Biochemist: The target is a bacterial pseudouridine synthase, with this sequence: MNPDNQKRYDIIYEDEHIFIINKPSGILVVPTPKGETNTLTDLLNQELDRRGALANAYPCHRIDRETSGLIIYAKGKSIQDAMMEQFKKHLVKKTYIAFVHGAVRKNSDTLQGNVYNKKKRKREFMITKFKVLERRKDFTIVEVKPVTGRTNQIRIHFKGLGHPLVGESVYAFRKDFKLRFKRVALHAKALEFNHPVTGKRMNFNLPLPDDMVNFIQK

The binder is a nanobody, which starts as: QVQLVESGGGLVQPGGSLRLSCAASGFPHFLFLVNYMGWFRQAPGQGLEAVAAINLSEFWIYYADSVKGRFTISRDNSKNTLYLQMNSLRAEDTAVYYCAAHRSIGIRDFYDADYWGQGTLVTVSS

The two are predicted to dock like this:
């Protein structure tokens, strides 16, 4: 009834084998080398422990700390492995909504190539497809479908396109962008995949979080 | 902001069928704003009754006991349209039917929807 907006996550769907979670921005999926605690994985496993569950929750993929939205967890390692195989075979379709600075010229495009990963200090191949949904005065709303899943891939590709994400602090040094947002305006809006046990095609979709909705309505 | 417009109401005999539609729109895109959609009804002299609801992912569906097995809710997210297929209609189904929508991920305040349509009248009589 009155869940605090600081509630750490919402369970969108759950069965014997998987969780589908709505991750808020600001929480890590798994720790970085700095060893952070109270990640989403920690919180889910604390909940499973509280329930007396026999299996642990394992993330099937990650989204960035500042990215909100849909993420798949497996209940058990074998289920995780089955899901990871689908990611390798590109059977998992991911759809994000992003707000990017400026007016993106092309209505759709595929961004690809080897891009330098500062964290790993090497170049990685990345593929990101996008479609413009709406051009606003100072920003563009884009639908983004990453094909690969590299760290910060969407943020890196849109910086390289000359249209960094609204709220970006790492992949844009900007004083020319007047729009302000307290985090990266990026939301994992839809997921489509095969259930790892039954094979049923699953499709999950979320509205934008309140902060992104409020941003586009002003 | 968000606009909901119902259609498909009318006069029908007991045992008949009707299909209600609710066309939804919202700036800049309806599906950014709304998770749950549902049908409510109000019969003459009665309070508002929740009839059926469905979430954006379509894995959560609710039906009132009075309509289970007779009514089917569905949505077409590509058309921003909510449907209610009403079969085996009875006199007690006579009501104004309202389309409603919630921003909320969970439904706790089922009758406190964020957006409402104008309603469409369904009359079931001989």
């Amino acid at each position: 009834m009155n869940p605090d907006n600081q509630k750490r996550y919402d369970i969108i769907y759950e069965d014997e084998h998987i969780f589908i979670i709505n991750k808020p921005s600001g929480i890590l999926v798994v720790p970085t080398p700095k060893g952070e605690t109270n990640t989403l994985t920690d919180l889910l496993n604390q909940e499973l422990d509280r329930r007396g569950a026999l299996a642990n929750a394992y993330p099937c993929h990650r989204i960035d700390r500042e990215t909100s939205g849909l993420i798949i967890y497996a209940k058990g390692k074998s289920i995780q492995d089955a899901m990871m195989e689908q990611f390798k075979k590109h059977l998992v379709k991911k759809t994000y909504i992003a707000f990017v600075h400026g007016a993106v010229r092309k209505n759709s495009d595929t961004l690809q190539g080897n891009v330098y990963n500062k964290k790993k200090r090497k170049r990685e191949f990345m593929i990101t497809k996008f479609k413009v949904l709406e051009r606003r005065k100072d920003f563009t709303i884009v639908e983004v479908k990453p094909v690969t899943g590299r760290t910060n891939q969407i943020r890196i590709h849109f910086k390289g396109l000359g249209h960094p994400l609204v709220g970006e602090s790492v992949y844009a040094f900007r004083k020319d962008f007047k729009l302000r947002f307290k985090r990266v305006a990026l939301h994992a809006k839809a997921l489509e995949f095969n259930h790892p046990v039954t094979g049923k095609r699953m499709n999950f979709n979320l509205p934008l979080p309140d902060d992104m909705v409020n941003f586009i309505q002003k | 902001q968000v606009q909901l417009v119902e259609s498909g109401g009318g006069l029908v005999q007991p045992g008949g069928s009707l299909r209600l539609s609710c066309a939804a729109s919202g700036f800049p895109h309806f599906l950014f704003l709304v998770n749950y959609m549902g049908w409510f009804r109000q019969a003459p002299g009665q309070g508002l009754e929740a009839v059926a609801a469905i979430n954006l992912s379509e894995f959560w569906i609710y039906y009132a006991d009075s309509v289970k097995g007779r009514f089917t809710i569905s949505r077409d997210n590509s058309k921003n349209t909510l449907y209610l297929q009403m079969n085996s209609l009875r006199a007690e189904d006579t009501a104004v039917y309202y389309c409603a929508a919630h921003r909320s991920i969970g439904i706790r305040d089922f009758y406190d929807a964020d957006y409402w349509g104008q309603g469409t009248l369904v009359t079931v009589s001989s």

Where do they meet?

Structural biologist: All the structures and outcomes here are computed, and none comes from an assay. Numbering runs sequentially along each chain, without an antibody scheme.

Binder Phe32, in CDR1, sits among target Ile97, Leu133, Ile141, Lys189, Leu208 and Ile216, and shares a backbone hydrogen bond with Leu208. CDR2 lies along the target stretch from Met202 to Pro207. In CDR3, Arg103 forms a salt bridge with target Asp210, and Ile105 rests against target Asp10 and Pro207. Each candidate is compared with the baseline, the best design so far.

Biochemist: What does Phe59Asn in CDR2 do?

Structural biologist: Predicted binding is improved. The phenylalanine lies against target Met202 and Phe204, whereas asparagine hydrogen-bonds to the backbone of target Asn203. A small polar side chain may suit this accessible strand backbone better than a ring. Binder Phe27 and His29 also gain contacts with target Ile216 and Leu133, respectively. Asn59 joins the baseline.

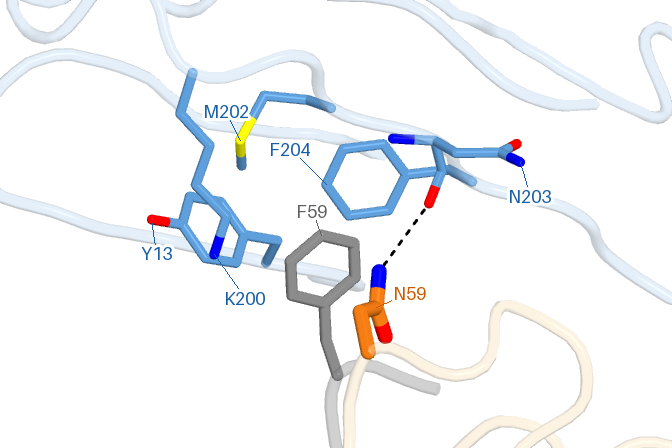
Phe59Asn beside target Met202, Asn203 and Phe204, with the old side chain gray, the new one orange and target residues blue. Here and below, any dashes link polar atoms that lie close in one sampled model; the description keeps to bonds found in a majority of the models.

Biochemist: And Pro28Arg in CDR1 together with Ile105Val in CDR3?

Structural biologist: The modelled interaction gets stronger. Pro28 only grazes target Glu134, while the long, positive arginine lies against it and forms a salt bridge. Ile105 touches target Leu206 and Pro207 in this baseline, and the shorter valine keeps Leu206. The charge pairing is a plausible reason, but the mutations come together, so neither can take the credit. Both are carried forward.

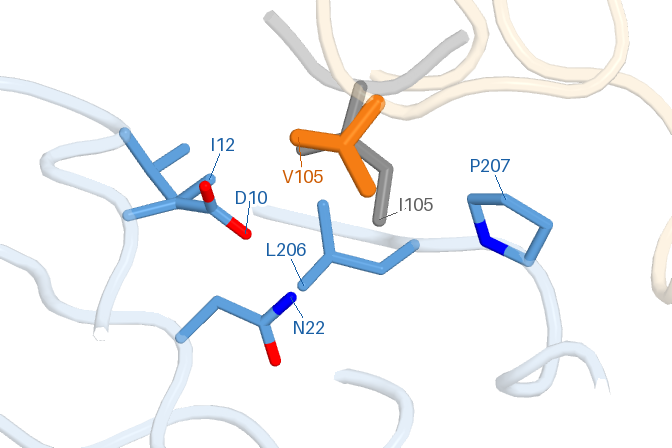
Ile105Val with target Asp10, Ile12, Asn22, Leu206 and Pro207.

Biochemist: How does Phe32Tyr in CDR1 fare?

Structural biologist: Predicted binding is greatly reduced. Phenylalanine occupies a largely hydrophobic pocket, but the tyrosine candidate cannot be placed reliably on the target, so its contacts are unknown. The added hydroxyl may be hard to fit or costly to bury. The baseline stays.

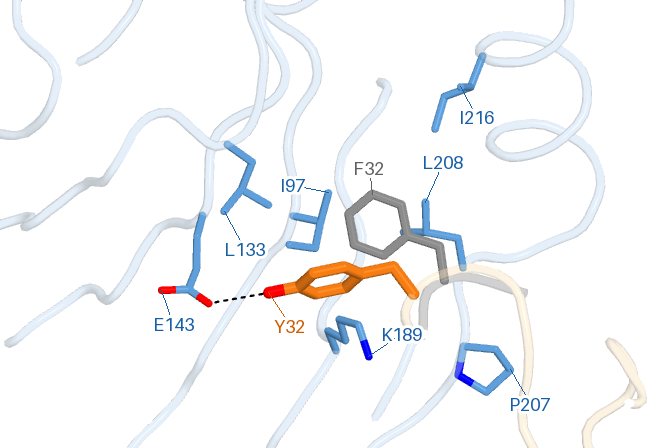
Phe32Tyr with target Ile97, Leu133, Lys189, Leu208 and Ile216.

Biochemist: What about Ser57Leu with Asn59Leu, both in CDR2?

Structural biologist: Predicted binding is much weaker, and no dependable bound arrangement emerges. In the baseline, Ser57 and Asn59 hydrogen-bond to the backbone of target Asn205 and Asn203, respectively. Leucine side chains cannot make such bonds, which may explain the loss, though the two effects can't be separated. Neither mutation is kept.

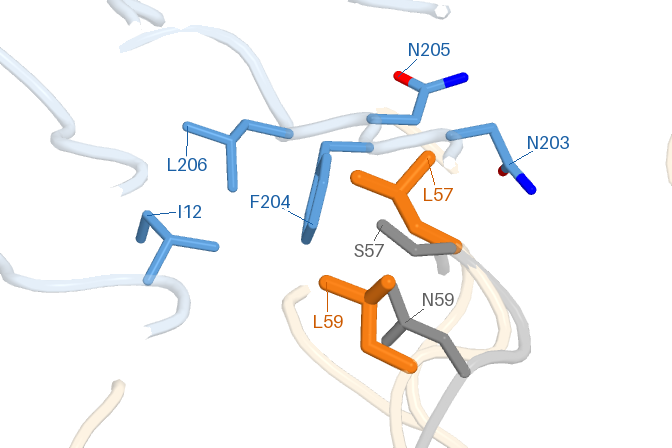
Ser57Leu and Asn59Leu laid onto the earlier design's pose, beside target Asn203, Phe204, Asn205 and Leu206.

Biochemist: Suppose Phe32Leu in CDR1 is paired with Gly106Asp in CDR3.

Structural biologist: The modelled interaction gets weaker. Leucine keeps the backbone bond and still touches target Ile97, Lys189 and Leu208, but no longer reaches Leu133, Ile141 or Ile216. Nearby, binder Phe27 leaves target Gln217, Arg28 stops packing against target Glu134, and His29 trades its hydrogen bond to Glu134 for one to the Leu133 backbone. Position 106 makes no consistent contact either way. An underfilled pocket seems likely, though the aspartate could also affect the loop. Both mutations are dropped.

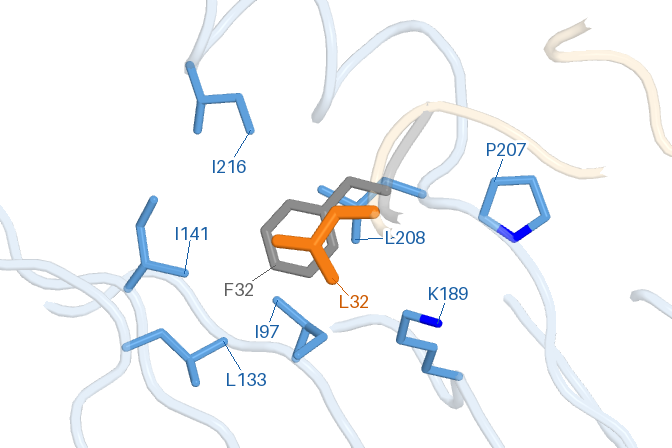
Phe32Leu among target Ile97, Leu133, Ile141, Lys189, Leu208 and Ile216.

Biochemist: What happens with Val105Trp in CDR3?

Structural biologist: Predicted binding is reduced. Valine touches target Leu206, and tryptophan adds Asn22, His187, Pro207, Leu208 and Pro209. The contacts alone don't explain the decline, although such a bulky ring may fit awkwardly on this partly polar surface. Valine stays.

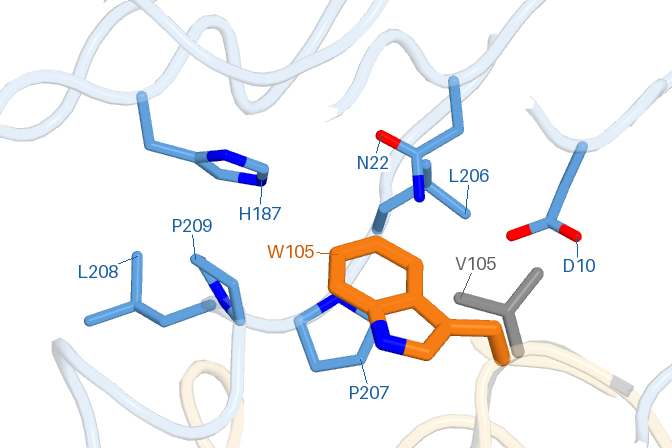
Val105Trp with target Asn22, His187 and Leu206 through Pro209.

Biochemist: And Phe32Ile in CDR1?

Structural biologist: The modelled interaction becomes far weaker. Isoleucine preserves the backbone bond, but of the pocket residues it touches only target Lys189 and Leu208. Binder Phe27 shifts from target Gln217 to Glu134 and Ile141, while Arg28 and His29 change as in the Phe32Leu candidate. Hydrophobicity is apparently not enough: a side chain that branches close to the backbone may fill this pocket poorly. The baseline holds.

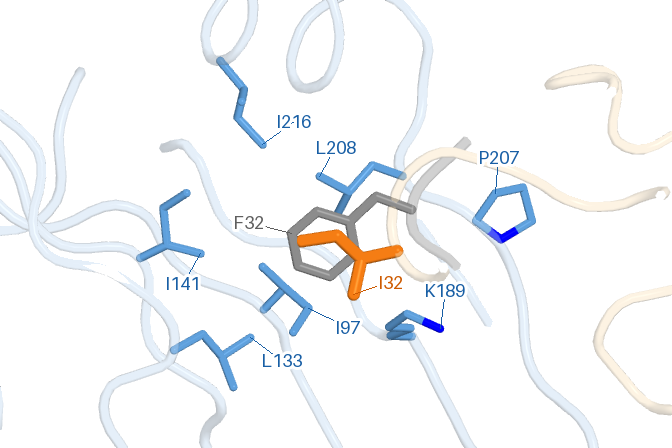
Phe32Ile with target Ile97, Leu133, Ile141, Lys189, Leu208 and Ile216.

Biochemist: What comes of Leu56Thr in CDR2?

Structural biologist: Predicted binding is sharply reduced. Leucine lies against target Asn205 and Leu206, while the threonine candidate has no trustworthy placement. A shorter, more polar side chain probably can't supply the same packing along the strand. Leu56 is retained.

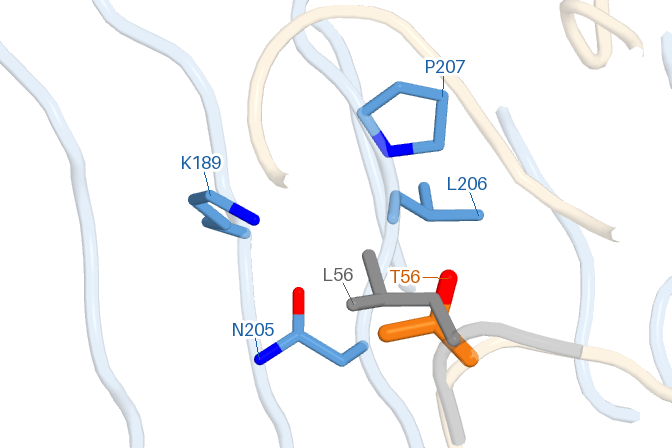
Leu56Thr near target Lys189, Asn205, Leu206 and Pro207.

Biochemist: How about Phe32Gln in CDR1?

Structural biologist: Predicted binding is far weaker, with a complex too uncertain to read contacts from. Glutamine offers a flexible, polar amide where the ring meets target leucines and isoleucines, which presumably can't repay the cost of stripping away its water. The mutation is set aside.

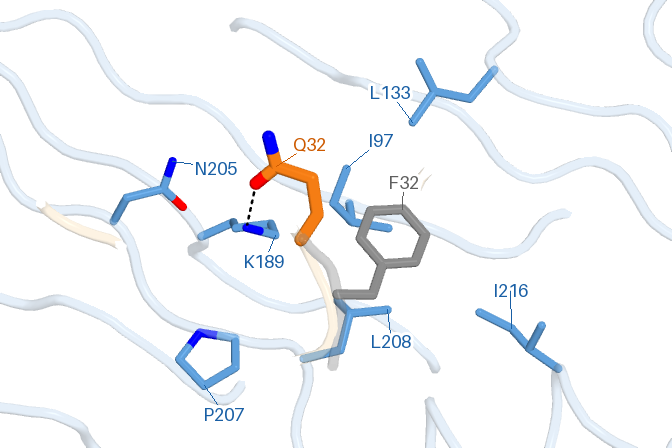
Phe32Gln with target Ile97, Leu133, Lys189, Leu208 and Ile216.

Biochemist: What does Arg28Phe in CDR1 give?

Structural biologist: Predicted binding is essentially unchanged. The packing and salt bridge with target Glu134 disappear, phenylalanine finds no lasting partner, and binder Leu33 loses touch with target Val213. The salt bridge therefore looks dispensable, which cautions against crediting it for the earlier gain. The baseline keeps Arg28.

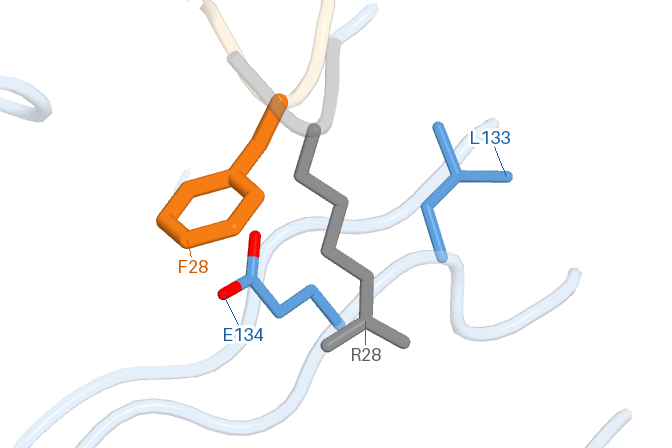
Arg28Phe beside target Leu133 and Glu134.

Biochemist: And His102Ser in CDR3?

Structural biologist: Predicted binding is stronger. Neither histidine nor serine touches the target consistently, so the contacts offer no explanation. An indirect effect on the loop's shape is possible. Ser102 enters the baseline.

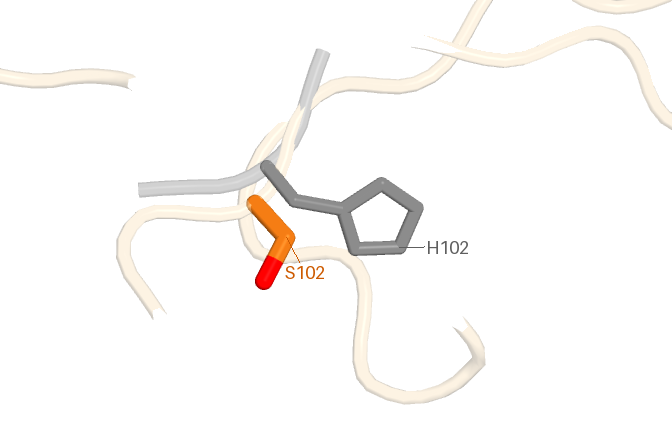
His102Ser, with no target residue close enough to be drawn.

Biochemist: What does Phe32Leu do on its own?

Structural biologist: It reduces predicted binding. Leucine again keeps the backbone bond but loses target Leu133, Ile141 and Ile216. Binder His29 gains a bond to the Leu133 backbone, while Phe27 parts from target Gln217 and Arg28 from target Glu134. This mutation is thus enough to cause a decline without Gly106Asp, probably because leucine fills less space than the ring. Phe32 stays.

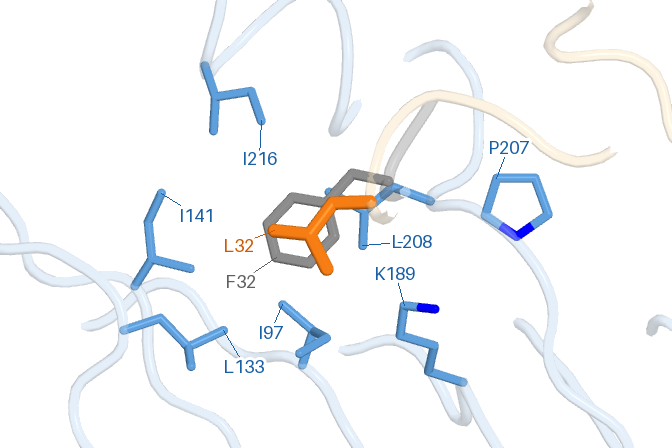
Phe32Leu beside target Ile97, Leu133, Ile141, Lys189, Leu208 and Ile216.

Biochemist: And Phe32Leu combined with Asp114Lys in CDR3?

Structural biologist: The modelled interaction is weaker than the baseline's. The same pocket and CDR1 contacts are lost as with leucine alone. Position 114 has no stable target contact with either charge. Binder Arg103 gains a hydrogen bond to the backbone of target Leu208 and packs against Val213, but that apparently doesn't compensate. Neither mutation is carried forward.

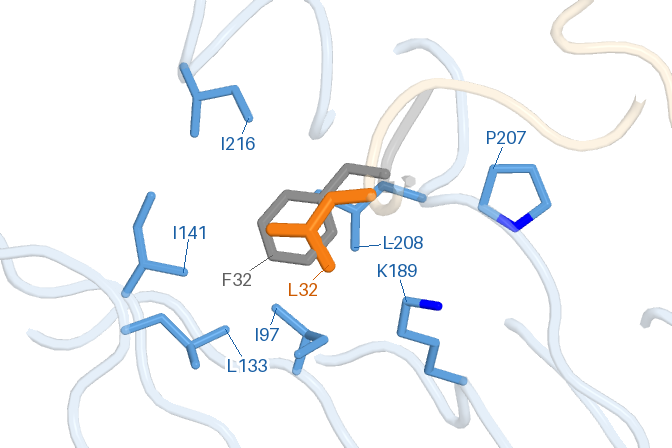
Phe32Leu with target Ile97, Leu133, Ile141, Lys189, Pro207, Leu208 and Ile216.

Biochemist: What about Phe32His in CDR1?

Structural biologist: Predicted binding is greatly reduced. Histidine keeps the backbone bond, touches target Leu133, Lys189 and Leu208, and adds a hydrogen bond to Lys189. However, it loses target Ile97, Ile141 and Ile216. Binder Phe27 also leaves target Gln217, and Arg28 loses its salt bridge. A smaller, polar ring seems a poor replacement even with the extra bond, and the baseline stands.

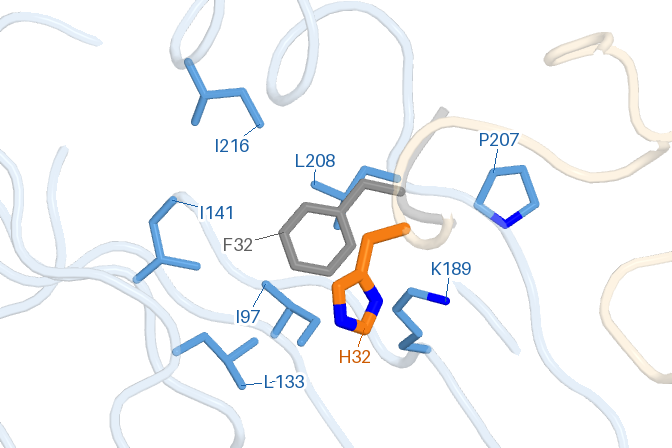
Phe32His among target Ile97, Leu133, Ile141, Lys189, Leu208 and Ile216.

Biochemist: Which design comes out best overall?

Structural biologist: The one carrying Pro28Arg, Phe59Asn, His102Ser and Ile105Val. Its predicted binding is much stronger than the starting design's, and its interface is modelled with confidence. Its sequence is: QVQLVESGGGLVQPGGSLRLSCAASGFRHFLFLVNYMGWFRQAPGQGLEAVAAINLSENWIYYADSVKGRFTISRDNSKNTLYLQMNSLRAEDTAVYYCAASRSVGIRDFYDADYWGQGTLVTVSS

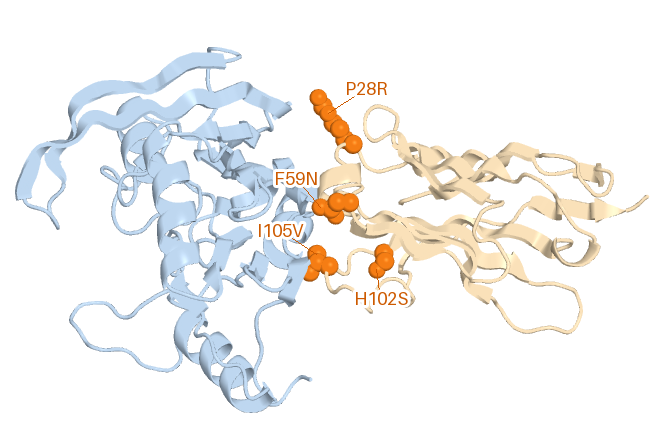
The whole final complex, with the target pale blue, the binder pale orange and the side chains that differ from the start as orange spheres.

Biochemist: So what does this target want from a binder?

Structural biologist: Above all, the predictions favor phenylalanine at binder position 32, filling the pocket around target Ile97, Leu133, Ile141 and Ile216. Along the target strand from Asn203 to Leu206, they favor leucine at 56 for packing and small polar residues that bond to the backbone: asparagine at 59 and probably serine at 57, which is only changed in a pair.

A compact valine suits 105, where in the best design it touches target Asp10, Ile12, Leu206 and Pro207. Serine is preferred to histidine at 102 for unclear reasons, and position 28 accepts arginine or phenylalanine. Binder Arg103 keeps its salt bridge with target Asp210, though no candidate tests its importance.

The predictions argue against smaller or more polar replacements for Phe32, even tyrosine, and against threonine at 56, leucines at both 57 and 59, and a bulky tryptophan at 105.